A nanobody against an RteC family protein

The target is an RteC family protein from Bacteroidales, possibly a single domain of it. Its site combines helical residues, including Phe59, Thr75, Lys79 and His93, with loop residues such as Pro71, His73 and Asp91. All structures and binding effects here come from computation, not measurement.

Target sequence: MHLIDETIELIKTEVRIVNLRIKYPEQFQQHANKLFLSPLHLADKTSLINIMEIVSGLFLSKRIIYQNEKPVHLTDLGKAFEWLFNIKLGDYHQKYMDVIKRKPAKLTEFLNELANLTRKEHENKGYR

Starting nanobody: EVQLVESGGGLVQAGGSLRLSCVASGITLDDNFLAWYRQPPGNERDWVATIEGDGPYSADSVKGRFTVSRDNAKNTLYLQMNSLEPEDTATYYCWDYYDDIWGQGTLVTVSS

The two are predicted to dock like this:
């Protein structure tokens, strides 16, 4: 049965990395879509602390979960946003504290801006 | 009922070491998000170190000197504090993110 050999070759990825051969074997690496890049970027004026404000709110909400239904760790949430927008947030726990320590007027400034934009669009469309 | 109880604080000379313990009851620590915070006298509570997912994380002010770890068999979170400085004087608190529970705190005083 030849189909099982192709499946085994996928599992052997680690072995291939360690055992690079001078002559490339006839094995074909596919694996279409193993690299997926987000097409999204932030506009030039967007402050990374605004993104971190969103990340912090989602983290505190506990509504972002793993398949086992446990709330996501801050680092995994931060990494997801880095992938999504092609940015570097870096020290997630420190950046989270930078958000939380902001003065009340600034604490939720971007979240409030987003809420206000949504509310304005509701009104502009004539909904009640 | 979930509870966190810190211990191991005390008076220590600068350059010394202490190990703080946070014993949990009513929960299992193994997949939890656990952190140490500290509150210096007259100041705000600041983050010290966290253990979550793929490893420990620590604030720049304590990096290389403090190490957070856990022992799941004892349901205990640890903070190993080395090369203590007077600025490390604070009440140290253990925090559990999933249950949003704090311990009562343990006082660390570092004398010069």
């Amino acid at each position: 049965m030849h189909l099982i050999d192709e499946t085994i070759e996928l599992i052997k990825t680690e072995v291939r990395i360690v055992n690079l051969r001078i002559k490339y074997p006839e094995q074909f690496q596919q694996h279409a879509n193993k690299l997926f890049l987000s097409p999204l970027h932030l506009a030039d004026k967007t402050s990374l602390i605004n993104i971190m404000e969103i990340v912090s709110g989602l983290f505190l909400s506990k509504r972002i979960i793993y398949q086992n239904e446990k709330p996501v760790h801050l680092t995994d949430l931060g990494k997801a946003f880095e992938w999504l927008f092609n940015i570097k947030l870096g020290d997630y726990h420190q950046k989270y504290m930078d958000v939380i320590k902001r003065k009340p007027a600034k604490l939720t400034e971007f979240l409030n801006e987003l809420a206000n934009l949504t509310r304005k669009e509701h009104e502009n469309k004539g909904y009640r | 009922e979930v509870q966190l109880v810190e211990s191991g604080g005390g008076l220590v000379q600068a350059g010394g070491s202490l190990r703080l313990s946070c014993v949990a009851s009513g929960i299992t620590l193994d997949d939890n998000f656990l952190a140490w915070y500290r509150q210096p006298p007259g100041n705000e509570r600041d983050w010290v170190a966290t253990i979550e997912g793929d490893g420990p994380y620590s604030a720049d002010s304590v990096k290389g000197r403090f190490t957070v770890s856990r022992d799941n068999a004892k349901n205990t979170l640890y903070l190993q504090m080395n090369s203590l400085e007077p600025e490390d004087t604070a009440t140290y608190y253990c925090w559990d993110y999933y249950d949003d529970i704090w311990g009562q705190g343990t006082l660390v005083t570092v004398s010069s």

Numbering runs sequentially along each chain, without an antibody scheme. Each mutant is made from and compared with the parent sequence, the best design so far. Replacements are always in the binder.

Q: Tyr57 in CDR2 rests against target Thr75 and His93. What does p.Tyr57His do?

A: It is computed to be unfavorable, and the parent stays. No reliable binding pose emerges; the smaller, more polar ring may cover this patch poorly.

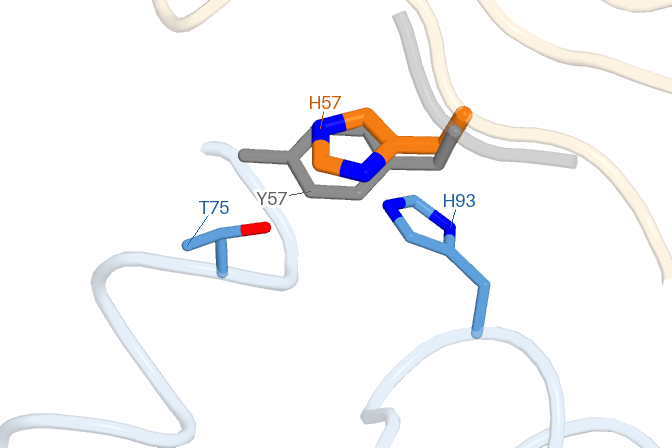
The p.Tyr57His replacement beside Thr75 and His93, with the old side chain gray, the new orange and target residues blue. The close-ups each come from a single predicted structure, whose polar contacts are dashed; the text goes by what most predictions agree on, which may be fewer bonds.

Q: Glu52 hydrogen-bonds to target His73, Thr75 and His93, and Gly53's backbone to His73. Tyr97 in CDR3 contacts target Phe59, Lys62 and Pro71. What about p.Glu52Ile, p.Gly53Ser, p.Tyr57Asn and p.Tyr97Trp together?

A: The set is computed to be unfavorable and is dropped. Its placement is uncertain. Isoleucine cannot make glutamate's side-chain hydrogen bonds, one of several possible causes.

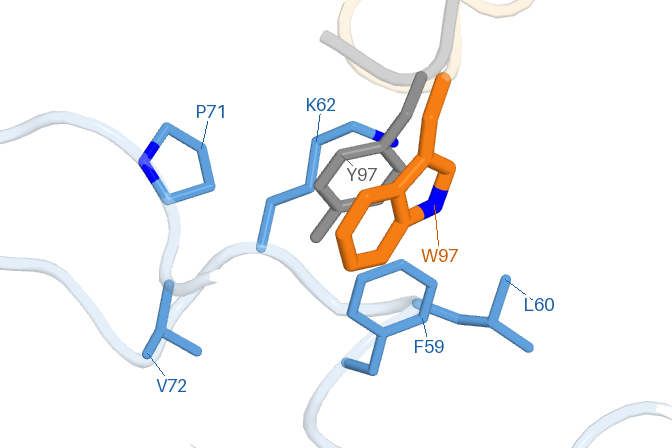
Here p.Tyr97Trp is laid onto the earlier pose, near target Phe59, Lys62 and Pro71.

Q: Asp54 in CDR2 forms a salt bridge with target Lys79. How does p.Asp54Asn fare with p.Gly53Glu, p.Tyr57Phe and p.Tyr97Leu?

A: The computed effect is unfavorable, so the parent remains. Without a dependable pose, losing the charge cannot be separated from the other changes.

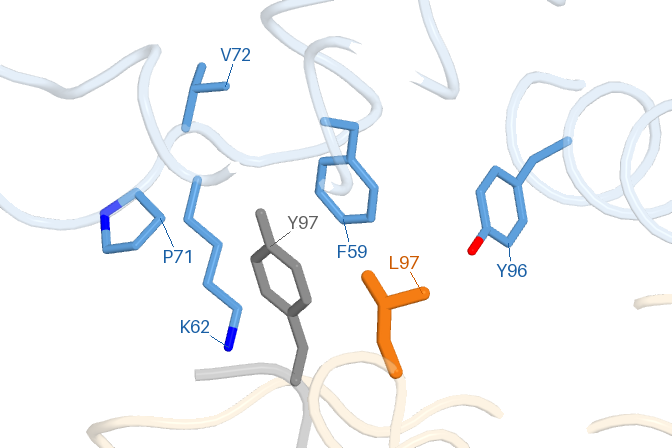
A view of p.Tyr97Leu with target Phe59, Lys62 and Pro71.

Q: Tyr98 in CDR3 lies against target Lys70 and Pro71, hydrogen-bonding to His73 and the Pro71 backbone. What follows from p.Tyr98Phe with p.Gly53Tyr, p.Asp54Tyr and p.Tyr57Leu?

A: This mutant is computed to be unfavorable and is discarded. It finds no convincing pose. The missing hydroxyl at 98 or added bulk in CDR2 could contribute.

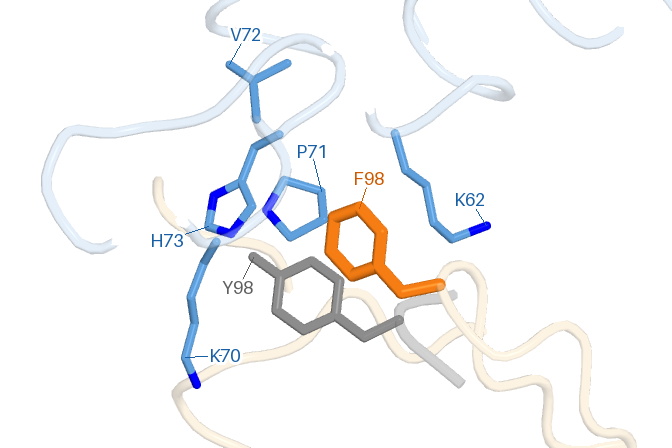
The p.Tyr98Phe replacement, laid onto the earlier pose, near target Lys70, Pro71 and His73.

Q: Asp30, Asn32 and Leu34 in CDR1 make no steady target contact, while Tyr97 hydrogen-bonds to the backbone of target Phe59. What about p.Asp30Gly, p.Asn32His, p.Leu34Thr and p.Tyr97Phe?

A: They are computed to be unfavorable, leaving the parent in place. The pose is unresolved. Phenylalanine lacks the bonding hydroxyl, and the other replacements might disturb CDR1's shape.

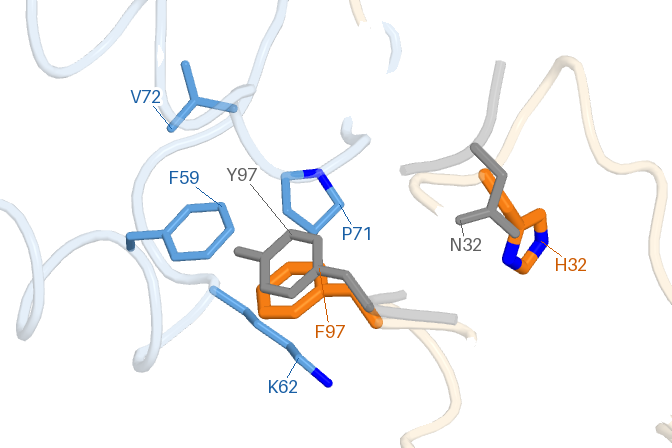
Replacements p.Tyr97Phe and p.Asn32His, with target Phe59, Lys62 and Pro71.

Q: Gly53 bonds through its backbone to target His73. What does p.Gly53Ser do alone?

A: It is computed to be about neutral and is not kept. Ser53 merely brushes target His73 and Asp76, suggesting room for a small side chain but little benefit from this one.

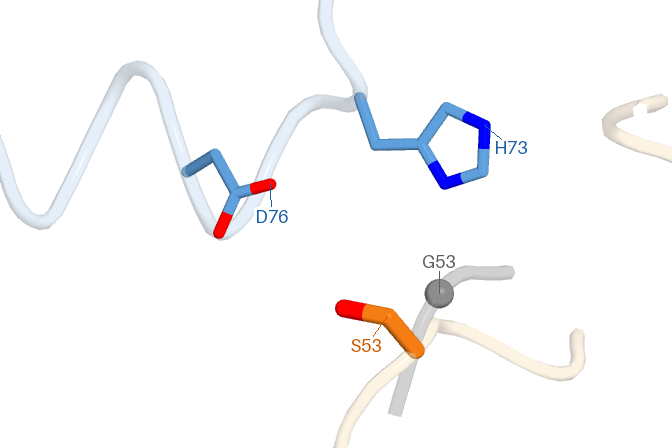
The p.Gly53Ser replacement beside target His73 and Asp76.

Q: In CDR1, Asp31 grazes target Lys70 and His73, while Phe33 sits against Phe59, His73 and His93. How do p.Asp31Glu and p.Phe33Leu fare with p.Tyr57Leu and p.Tyr97Trp?

A: The combination is computed to be unfavorable and is set aside. With no trustworthy pose, the cause stays open.

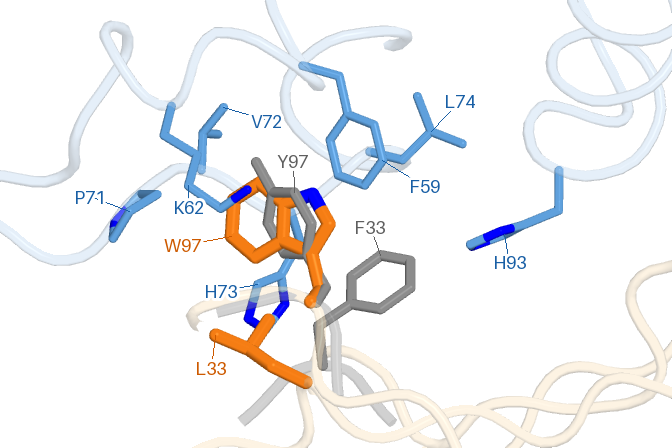
Replacements p.Tyr97Trp and p.Phe33Leu near target Phe59, Pro71, His73 and His93.

Q: Tyr98 provides both packing and hydrogen bonds along the target's Lys70 to His73 loop. What happens with p.Tyr98Gln?

A: Computation finds it unfavorable, and Tyr98 stays. No clear pose forms. Glutamine can hydrogen-bond, but probably lacks the flat surface and reach this loop suits.

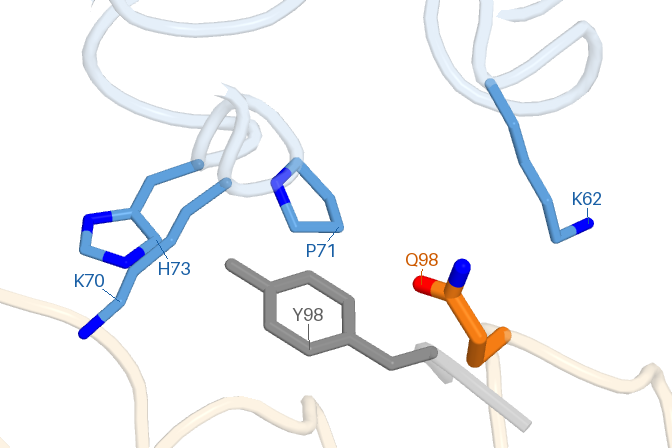
The p.Tyr98Gln replacement near target Lys70, Pro71 and His73.

Q: Asp31, Gly53 and Tyr98 all meet target His73, and Tyr57 meets His93. What about p.Asp31Asn, p.Gly53Asp, p.Tyr57His and p.Tyr98Phe?

A: The parent is retained, as these are computed to be unfavorable. Placement is again uncertain. His57, already unfavorable alone, might suffice to explain this.

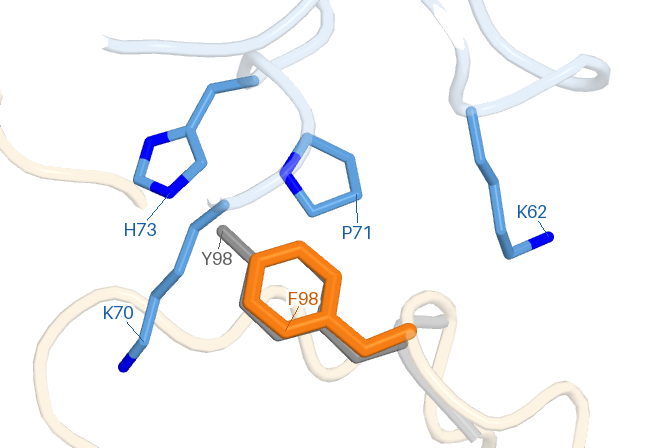
A view of p.Tyr98Phe with target Lys70, Pro71 and His73.

Q: Asp54 pairs with target Lys79, and Tyr57 covers Thr75 and His93. How do p.Asp54Asn and p.Tyr57Arg fare?

A: The pair is computed to be unfavorable and is not adopted. No settled pose results. Removing a negative charge and adding a positive one near target Lys79 may cost binding, as may losing the ring.

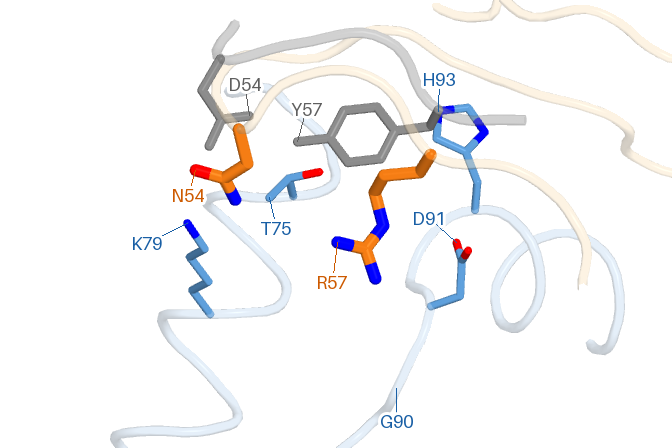
Replacements p.Tyr57Arg and p.Asp54Asn with target Thr75, Lys79, Asp91 and His93.

Q: Asn32 has no steady partner, while Tyr57 touches target Thr75 and His93. What do p.Asn32Asp and p.Tyr57Trp do?

A: Together they are computed to be favorable and enter the parent sequence. Trp57 additionally reaches target Asp91 and Tyr92, while Asp32 only skims His73. Binder Trp47 and Asp60 gain contact with target Gln94, although Phe33 leaves Phe59, and Glu52 and Gly53 lose hydrogen bonds to His73. The broader ring plausibly helps, but is not isolated here.

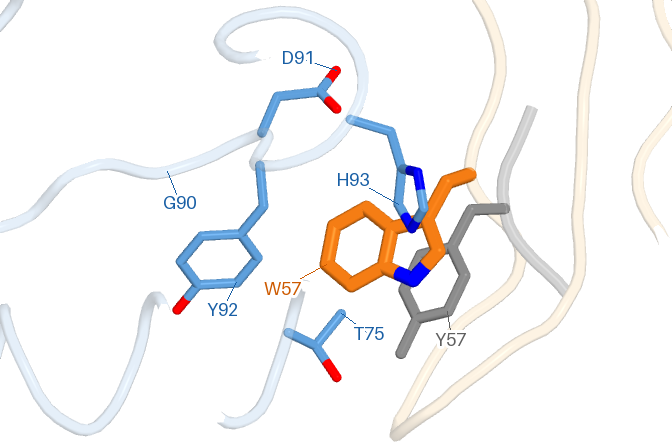
The p.Tyr57Trp replacement beside target Thr75, Asp91, Tyr92 and His93.

Q: Phe33 now rests on target His73, Thr50 in CDR2 touches His93, Gly53 grazes His73 and Thr75, and Asp54 pairs with Lys79. What about p.Phe33Met, p.Thr50Val, p.Gly53Val and p.Asp54Ser?

A: This mutant is computed to be favorable and becomes the parent. Met33 spans target Phe59, His73 and His93, and Val50 keeps the His93 contact. Val53 lies against His73 and bonds to it through its backbone, while Ser54 trades the salt bridge for a hydrogen bond to Thr75. Binder Tyr97 regains its bond to target Phe59, but Glu52 loses packing with His93, and Asp60 with Gln94. A closer fit around His73 may explain the shared gain.

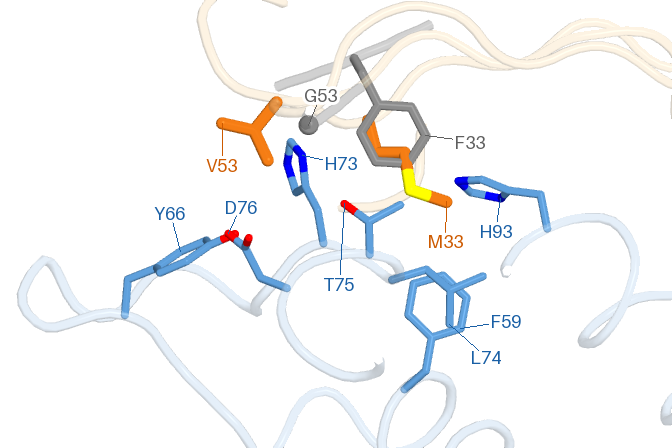
Replacements p.Phe33Met and p.Gly53Val near target Phe59, His73, Thr75 and His93.

Q: Asp32 lightly touches target His73, and Tyr97 bonds to the backbone of target Phe59. What follows from p.Asp32Asn with p.Tyr97Phe?

A: The computed result is unfavorable, so neither is kept. Asn32 still skims His73. Phe97 preserves the packing but loses the Phe59 bond, and binder Tyr98 loses its bond to target Pro71. The hydroxyl may anchor CDR3, though position 32 could also matter.

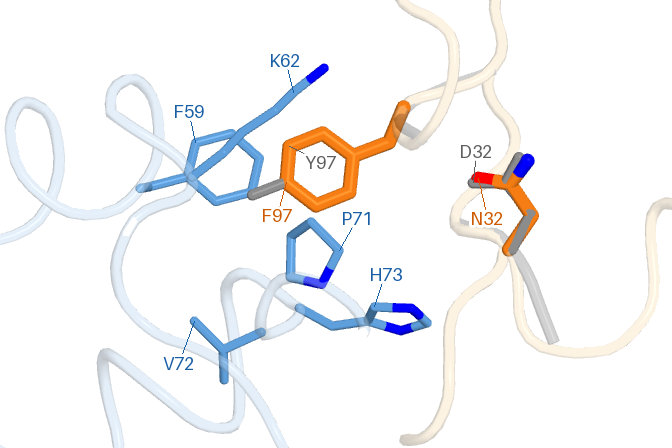
Replacements p.Tyr97Phe and p.Asp32Asn near target Phe59, Pro71 and His73, with the old binder laid onto the new pose.

Q: Ser58 in CDR2 makes no steady target contact. What does p.Ser58Tyr do?

A: It is computed to be favorable and is carried forward. Tyr58 only just reaches target Asp91. Binder Trp47 gains a hydrogen bond to target Gln94, while binder Lys63 loses a salt bridge with Asp91. The benefit may be indirect; Tyr58's own contact does not explain it.

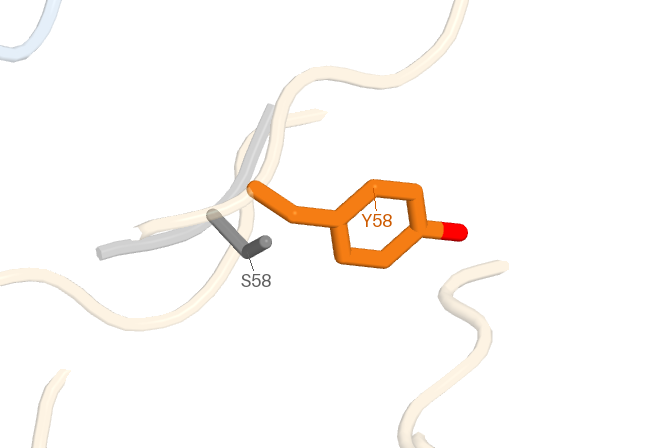
The p.Ser58Tyr replacement, with no target residue close enough to draw.

Q: Met33 contacts target Phe59, His73, Leu74 and His93, and Val50 touches His93. How do p.Met33Tyr and p.Val50Tyr fare?

A: They are computed to be strongly unfavorable, and the parent stands. Tyr33 hydrogen-bonds to His93 but loses packing there and the backbone bond to His73. Tyr50 still touches His93, while binder Tyr98 loses its bond to target Pro71. Two bulky rings probably crowd this region.

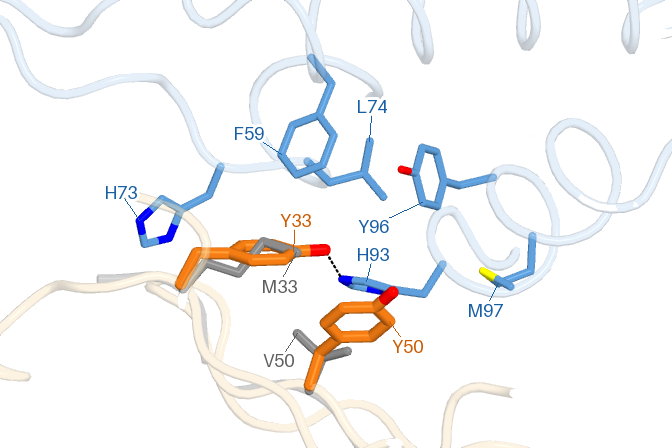
Replacements p.Met33Tyr and p.Val50Tyr near target Phe59, His73, Leu74 and His93.

Q: Trp57 covers target Thr75, Asp91, Tyr92 and His93. What does p.Trp57Tyr do?

A: The replacement is computed to be unfavorable, so Trp57 remains. Tyr57 touches only Thr75 and His93, and hydrogen bonds from binder Trp47 to Gln94 and Ser54 to Thr75 disappear. This single change supports the inference that the larger ring suits this patch.

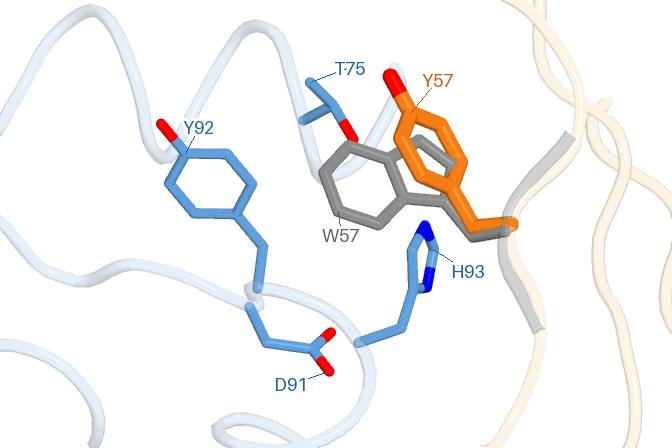
The p.Trp57Tyr replacement beside target Thr75, Asp91, Tyr92 and His93.

The best design carries p.Asn32Asp, p.Phe33Met, p.Thr50Val, p.Gly53Val, p.Asp54Ser, p.Tyr57Trp and p.Ser58Tyr. It is computed to be far more favorable than the start, with moderate confidence in its interface.

Final nanobody: EVQLVESGGGLVQAGGSLRLSCVASGITLDDDMLAWYRQPPGNERDWVAVIEVSGPWYADSVKGRFTVSRDNAKNTLYLQMNSLEPEDTATYYCWDYYDDIWGQGTLVTVSS

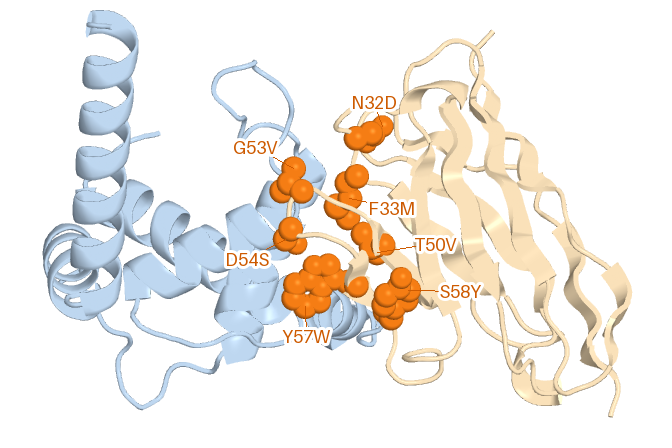
The final complex, target pale blue and binder pale orange, with side chains differing from the start as orange spheres.

The predictions favor a broad tryptophan at binder position 57 over target Thr75 and Asp91 to His93, with tyrosine beside it at 58. They favor tyrosines at 97 and 98, combining packing with hydrogen bonds around target Phe59, Pro71 and His73. Flexible Met33, compact Val50 and Val53, and polar Ser54 are favored as a group. Glu52 supplies hydrogen bonds to target Thr75 and His93, while framework Trp47 meets His93, Gln94 and Met97, and Asp46 pairs with Lys101, though none is tested alone. The predictions argue against smaller rings at 57, glutamine at 98, tyrosines at both 33 and 50, and, less certainly, removing the hydroxyl at 97.